Q: The target is a DNA-packaging protein from Bacillota: MALIDDVKLALRISHTAIDSDIQDVIDACLMDLKSSGIVIPDEKKEEYALVKQAVKTYCKANLGLENTESEKYQRSYDLLKQHMSLIAEFRGDSVV

The starting nanobody, numbered sequentially rather than by an antibody scheme, is: QVQLAESGGGLVQPGGSLRLSCSASGGTSDILYMGWYRQAPGKQRELVASILMGRFRKTNYADSVKGRFTISRDNVEKRVYLEMNNLKPEDTAVYYCNAADRRDEYWGQGTQVTVSS

Co-folded model of the target and the binder:
Amino acid sequence: MALIDDVKLALRISHTAIDSDIQDVIDACLMDLKSSGIVIPDEKKEEYALVKQAVKTYCKANLGLENTESEKYQRSYDLLKQHMSLIAEFRGDSVV
Amino acid sequence: QVQLAESGGGLVQPGGSLRLSCSASGGTSDILYMGWYRQAPGKQRELVASILMGRFRKTNYADSVKGRFTISRDNVEKRVYLEMNNLKPEDTAVYYCNAADRRDEYWGQGTQVTVSS
Repeated sequence: MALIDDVKLALRISHTAIDSDIQDVIDACLMDLKSSGIVIPDEKKEEYALVKQAVKTYCKANLGLENTESEKYQRSYDLLKQHMSLIAEFRGDSVV
Repeated sequence: QVQLAESGGGLVQPGGSLRLSCSASGGTSDILYMGWYRQAPGKQRELVASILMGRFRKTNYADSVKGRFTISRDNVEKRVYLEMNNLKPEDTAVYYCNAADRRDEYWGQGTQVTVSS
């Protein structure tokens, strides 16, 4: 299942009218993770589940109407991102 | 059921300006996207401009209107505006407000914009 399909399921979106917009939000999330020093693992890896959770949470914060729920999702995303940065599989390996 | 109401169309000279407004009513708490399409006689309906209604602010514009038209939103009133500047005869069309929530798309009845000397 592609990331956009996971996001649409989580947000209960049942049409394709804004798929390109949703994909841009997904890409922004992935960019934010990468710019925060997180290396995106292969999607077959078990830790990729955290990437899926981060993307879904980011989209809930940013596609939905701005309210107290969107603020809670943004805080959850920020905490999840912090957690991911502490996991070895999400850190860039450096060869000394 | 979301209902869309357009206003602001009319007759204007080339180089003139118009501001279209669209308000959404009904079950509007789930609106994710609003925008404007237009259809000229004998042509297919085309996207003019659109905007995401959430925290991620993304706008889309047709190439033919970039730099001349600006879409904006009011999330409290569930309203979207299209500021149309430097209007040209080829902008003459019926302009339709469009919205999408999680399940469906919605369309207004349209407002006529005529650009003629």

How does it sit?

A: CDR1 and CDR3 meet the target's loop from Arg12 to Ile18. CDR2 lies against the helix bearing target Asp21, Asp24, Val25 and Ala28, and reaches the stretch from Asn62 to Glu66. These structures and all binding effects are computed, so they may be mistaken. Each candidate alters the nanobody and is compared with the best design so far, the reference.

Q: What does Arg55Thr do? This CDR2 arginine touches target Asn62, Glu66 and Gln74 and hydrogen-bonds to Ser70's backbone.

A: Predicted affinity decreases. Threonine bonds to target Ala61 and Asn62 and still meets Glu66, but is probably too short to reach Ser70 and Gln74.

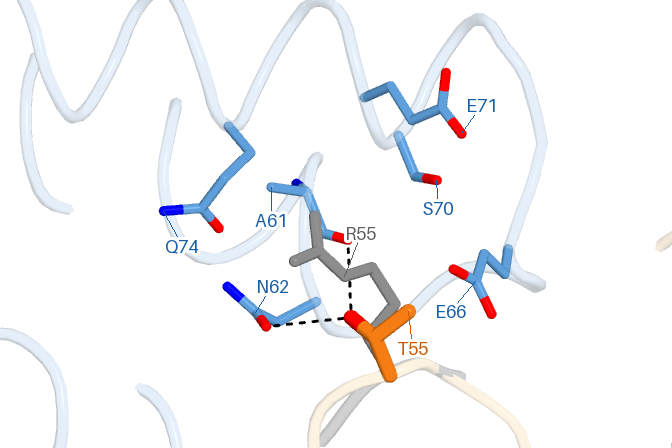
Arg55Thr near target Asn62, Glu66 and Gln74, with the old side chain gray, the new one orange and target residues blue. In every panel, a dashed line is a polar contact in that particular model; the text goes by what most predictions agree on, which may be fewer bonds.

Q: And Tyr33Phe in CDR1, where tyrosine rests against target Ile18?

A: It is predicted to be neutral, so tyrosine stays. Phenylalanine keeps that contact and also touches target Asp21, suggesting the hydroxyl contributes little.

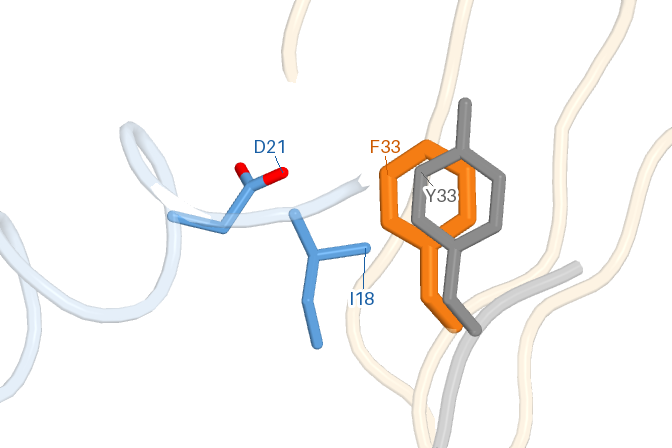
Tyr33Phe beside target Ile18 and Asp21.

Q: Ala100 in CDR3 only grazes target His15. What about Ala100Val?

A: The modelled interface improves, and this becomes the reference. Valine contacts target His15, Ala17 and Ile18, while nanobody Arg102 gains a backbone hydrogen bond to His15. The extra methyl groups probably fill space against the loop.

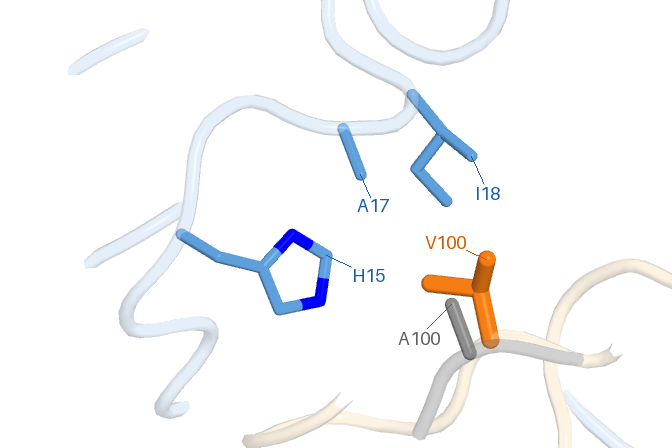
Ala100Val with target His15, Ala17 and Ile18.

Q: How does Met53Leu + Val100Ile + Arg102Leu fare? Met53 brushes target Gly64 and Leu65, Val100 sits as described, and Arg102 hydrogen-bonds to Leu11, Ser14 and His15.

A: It is predicted to weaken binding. Leu53 engages target Gly64 and Leu65, and Ile100 keeps valine's partners, but Leu102 retains only the Ser14 bond. Nanobody Tyr33 and Glu105 also lose contacts. These losses may outweigh the gains, though no swap is isolated here.

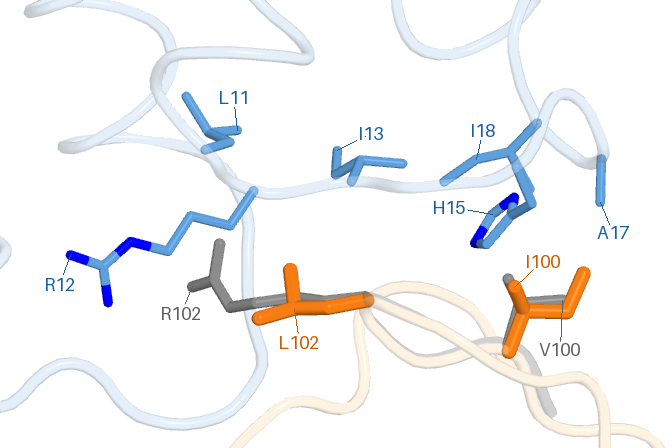
Arg102Leu and Val100Ile near target Leu11, His15 and Ile18.

Q: Consider Tyr33Ile + Leu52Gly + Gly54Arg. Tyr33 touches target Ile18 and Asp21, Leu52 touches Asp21 and Leu63, and Gly54 skims Asn62 through Gly64.

A: Predicted affinity decreases sharply, with no reliable placement of the nanobody. Removing leucine's side chain or crowding arginine into glycine's place could be responsible, but there are no trustworthy contacts to check.

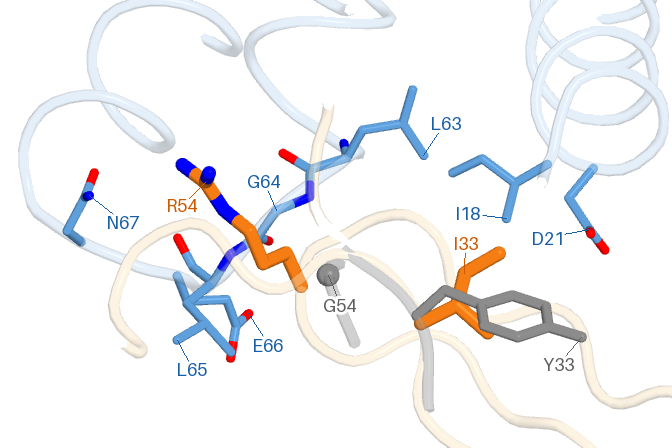
Gly54Arg and Tyr33Ile laid onto the reference pose, near target Ile18, Asp21 and Leu63.

Q: What happens with Asp104Gly in CDR3, where aspartate hardly reaches target His15?

A: Predicted affinity is essentially unchanged, and the reference stands. Glycine is equally peripheral, so the side chain seems dispensable.

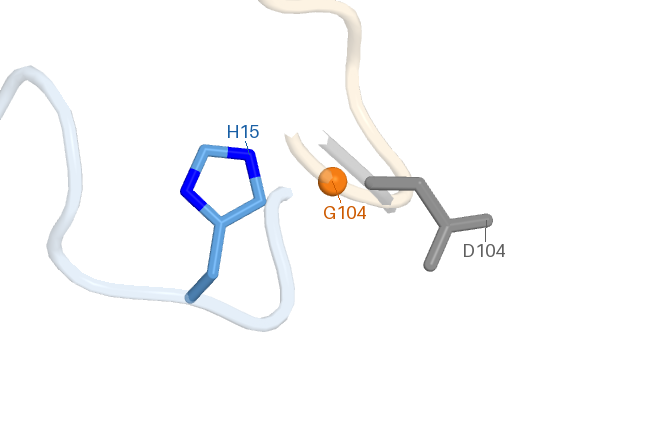
Asp104Gly with target His15.

Q: And Asp104Asn, at that same marginal contact?

A: This is also predicted to be neutral and is not kept. Asparagine remains at the fringe, and a new backbone bond between nanobody Gly54 and target Gly64 brings no evident benefit.

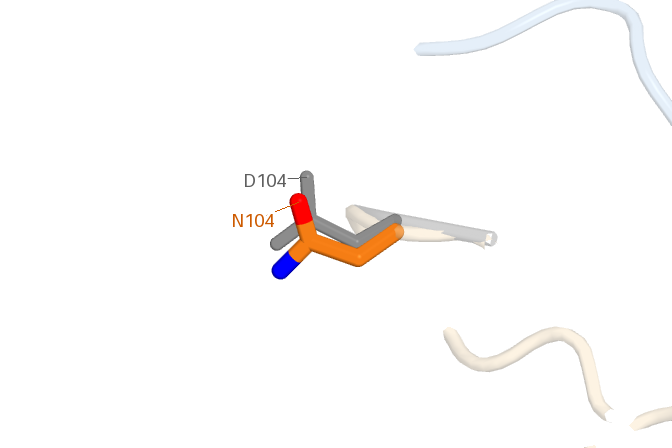
Asp104Asn, with no target residue close enough to draw.

Q: What about Leu52Gln alone, replacing the leucine against target Asp21 and Leu63?

A: The modelled interface deteriorates badly. Glutamine bonds to target Asp21's backbone but leaves Leu63, and nanobody Lys58 loses its salt bridge to Asp21. A polar amide may disturb a spot better served by a hydrophobic side chain.

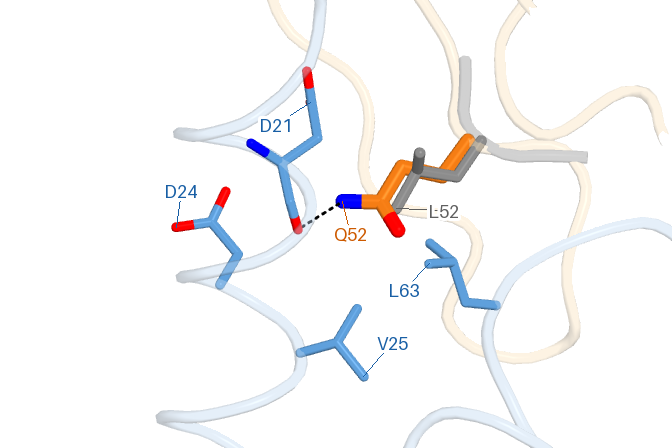
Leu52Gln among target Asp21, Val25 and Leu63.

Q: Take Ser29Phe + Val100Leu + Arg102Leu. Ser29 in CDR1 grazes target Leu65, while the other two hold the loop around His15.

A: The combination is predicted to be strongly deleterious, and its pose is uncertain. Changing both CDR3 residues may spoil the fit to that loop, but this is conjecture.

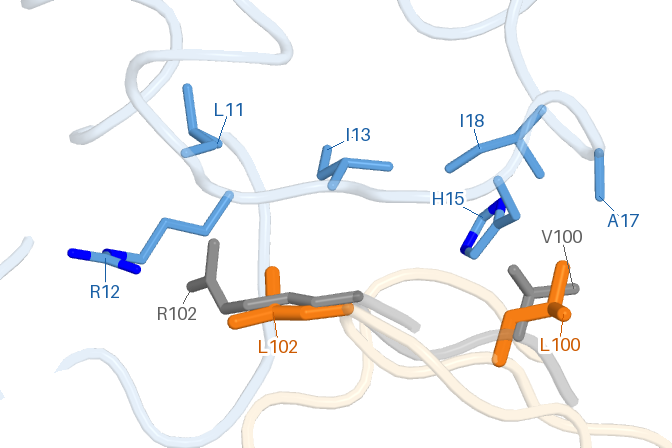
Arg102Leu and Val100Leu near target Ile13, His15 and Ile18.

Q: How about Leu32Ile + Met53Phe + Val100Arg? Leu32 lies against target Ile13 and Ile18, Met53 near Gly64 and Leu65, and Val100 against His15, Ala17 and Ile18.

A: Predicted affinity decreases greatly, and no dependable pose emerges. A long, charged arginine plausibly fits valine's niche poorly, although either accompanying swap could contribute.

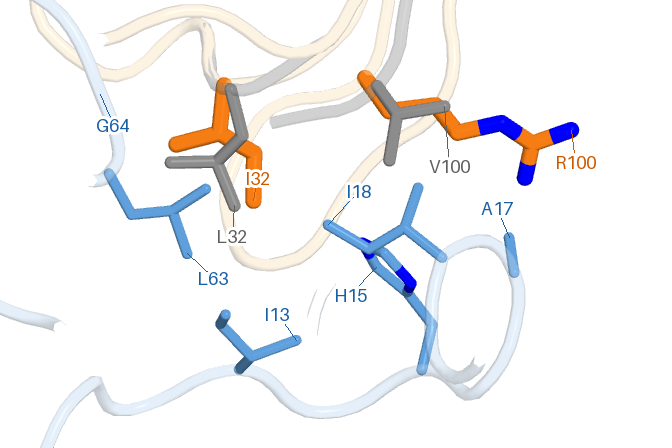
Leu32Ile and Val100Arg beside target Ile13, His15 and Ile18.

Q: And Phe56Gln + Asp101Leu + Arg102Asn? Phe56 covers target Val25, Ala28 and Asn62, Asp101 makes a backbone bond with His15, and Arg102 bonds along that same loop.

A: Together they are predicted to weaken binding severely, leaving the binding mode unresolved. CDR2 and CDR3 contacts change at once, so the cause is unclear.

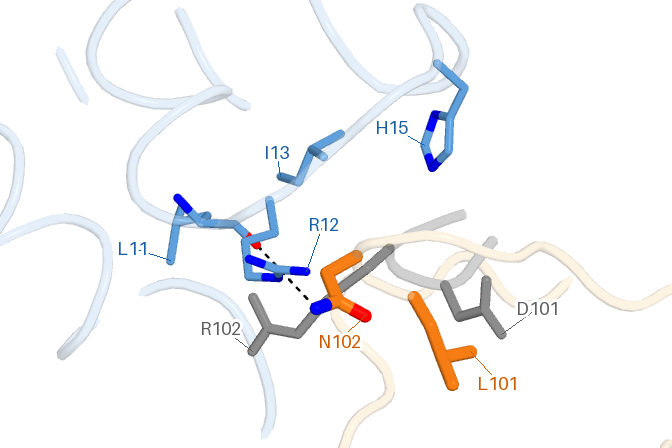
Arg102Asn and Asp101Leu near target Leu11, Ile13 and His15.

Q: What of Leu52Gln + Arg55His + Phe56Tyr? Leu52 meets target Asp21 and Leu63, Arg55 reaches Glu66 and Gln74, and Phe56 covers Val25 and Ala28.

A: The modelled interface deteriorates markedly, without a credible pose. Leu52Gln does comparable harm alone, so this says little about the other swaps.

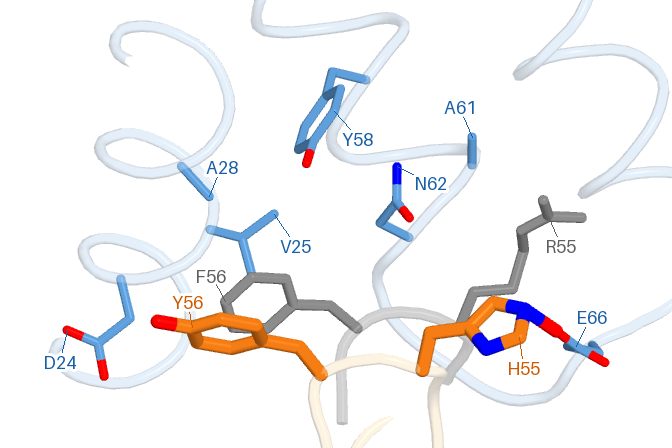
Arg55His and Phe56Tyr near target Val25, Asn62 and Glu66.

Q: What does Arg102Leu do by itself, given arginine's bonds to target Leu11, Ser14 and His15?

A: Predicted affinity decreases. Leucine keeps the backbone bonds to Ser14 and His15 and touches Ile13, but cannot bond to Leu11. That loss may matter, as may leucine's branched bulk.

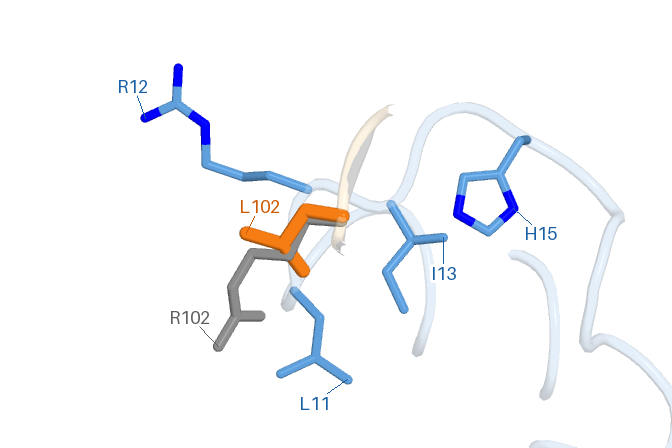
Arg102Leu with target Leu11, Ile13 and His15.

Q: And Arg102Tyr, replacing the same arginine?

A: It is predicted to be deleterious too. The ring contacts target Leu11 and Ile13, but only the Ser14 hydrogen bond survives, and nanobody Lys78 leaves target Leu65. Hydrophobic bulk seems a poor substitute here.

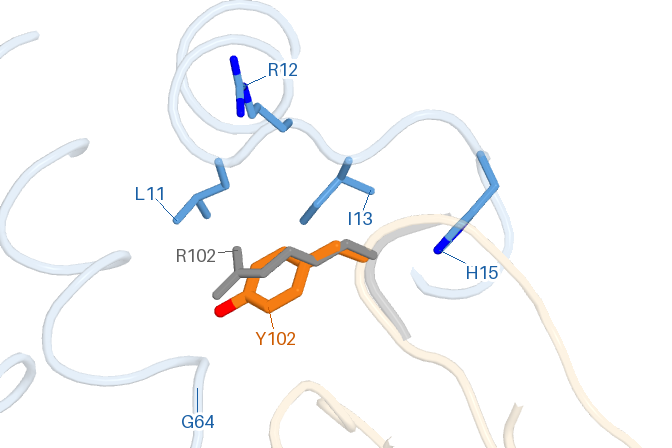
Arg102Tyr with target Leu11, Ile13 and His15.

Q: How does Tyr33Arg + Arg102Pro + Arg103Leu compare? Tyr33 touches target Ile18 and Asp21, Arg102 has those loop bonds, and Arg103 brushes Ser14 and His15.

A: It is predicted to strengthen binding and becomes the reference. Arg33 keeps target Ile18 and forms a salt bridge with Asp21. Pro102 gives up Leu11 but touches Ile13 and retains backbone bonds to Ser14 and His15. Leu103 stays peripheral, and Val100 loses target Ala17. The new charge pair and a compact residue at 102 could both help, but their effects are not separated.

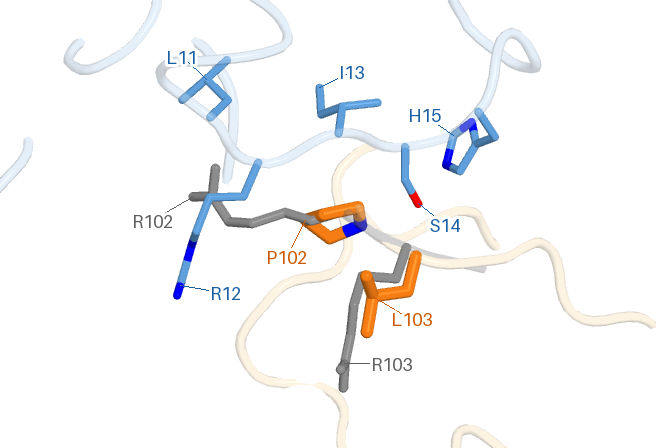
Arg102Pro and Arg103Leu along target Ile13, Ser14 and His15.

Q: What about Ser29Phe + Gly54Thr + Asp104Gly? The old residues only skim the target, at Leu65, Asn62 through Glu66, and His15 respectively.

A: Predicted affinity increases, and all three enter the reference. Thr54 hydrogen-bonds to target Asn62's backbone and leans on Leu63, which nanobody Leu52 releases. Phe29 makes no lasting contact and Gly104 remains marginal. Elsewhere, nanobody Asp30 replaces Lys78 against target Leu65, Arg33 bonds to Ala17, and Arg55 trades its Ser70 bond for another to Asn62. Threonine is a plausible contributor, though it is not assessed alone.

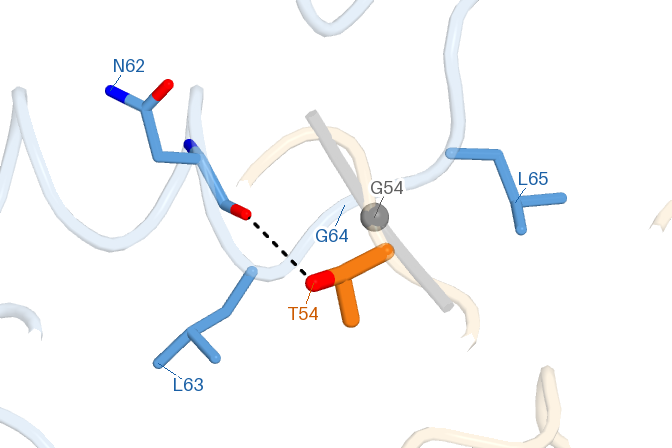
Gly54Thr beside target Asn62, Leu63 and Gly64.

Q: Lys58 in CDR2 forms salt bridges with target Asp21 and Asp24. What does Lys58Ile do?

A: The modelled interface deteriorates substantially. Isoleucine touches Asp24 but makes neither bridge. Nanobody Arg55 also loses its bonds to target Asn62, and Arg57 its salt bridge with Glu66. Pairing with the acidic helix probably steadies much of CDR2.

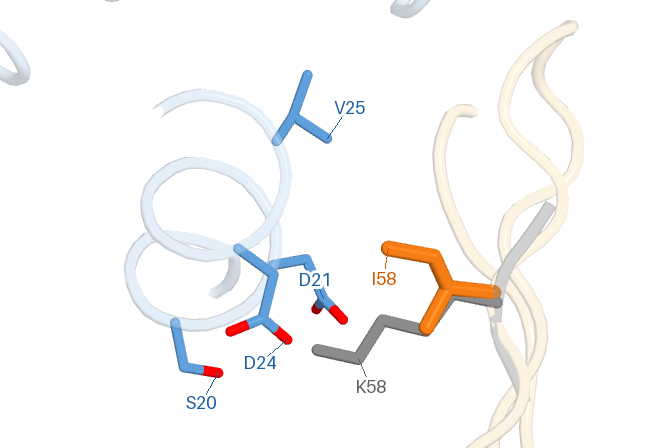
Lys58Ile facing target Asp21 and Asp24.

Q: And Phe56His, where phenylalanine covers target Val25, Ala28 and Asn62?

A: This is predicted to weaken binding considerably. Histidine keeps Val25 and Asn62 but loses Ala28, while nanobody Arg33, Arg57 and Lys58 also shed contacts. The smaller, more polar ring likely suits this hydrophobic patch poorly.

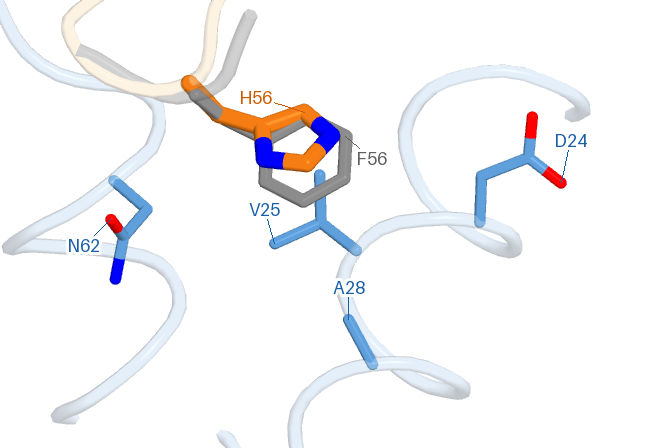
Phe56His against target Val25, Ala28 and Asn62.

Q: What about Pro102Ala? Proline touches target Ile13 and makes backbone bonds with Ser14.

A: Predicted affinity holds steady, so proline stays. Alanine reproduces those contacts, suggesting that they depend on the backbone and need no proline ring.

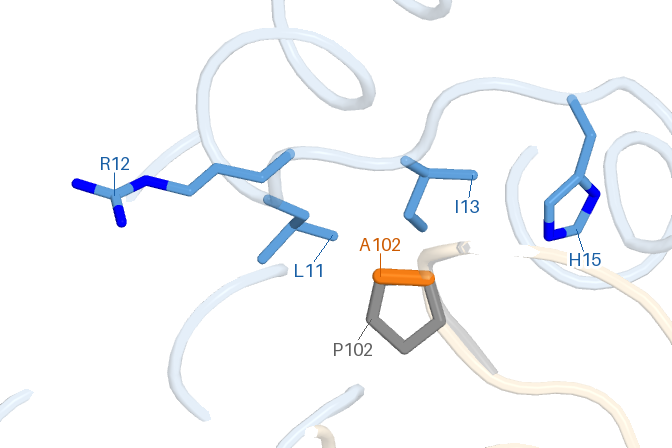
Pro102Ala near target Ile13 and His15.

Q: Which design comes out best overall?

A: The one carrying Ser29Phe + Tyr33Arg + Gly54Thr + Ala100Val + Arg102Pro + Arg103Leu + Asp104Gly. Its interface is modelled with confidence, and its predicted binding is far stronger than at the start. Its sequence is: QVQLAESGGGLVQPGGSLRLSCSASGGTFDILRMGWYRQAPGKQRELVASILMTRFRKTNYADSVKGRFTISRDNVEKRVYLEMNNLKPEDTAVYYCNAVDPLGEYWGQGTQVTVSS

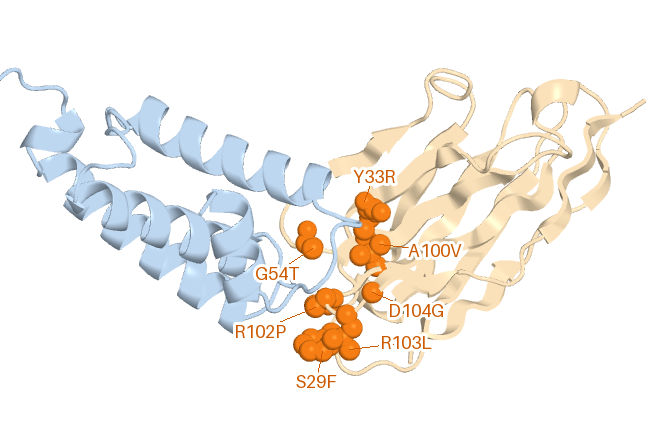
The final complex, with the target pale blue, the nanobody pale orange and side chains that differ from the start as orange spheres.

Q: What does this target want from a binder?

A: The predictions favor positive charge facing target Asp21 and Asp24, supplied by nanobody Lys58 and probably helped by Arg33. They favor hydrophobic Leu52 beside that helix, Phe56 over target Val25 and Ala28, and a long Arg55 reaching Glu66 and Gln74. Thr54 appears to suit target Asn62 and Leu63, though that evidence comes from combined swaps.

Along the target's loop, they favor a compact hydrophobic valine at nanobody position 100, beside Leu32 on target Ile18. Position 102 should preserve backbone bonding to target Ser14, which proline and alanine do about equally well. Position 104 tolerates aspartate, asparagine or glycine.

The swaps to avoid, by these predictions, are those that remove the charge at 58, put polar residues at 52 or 56, shorten Arg55, or place leucine or tyrosine at 102.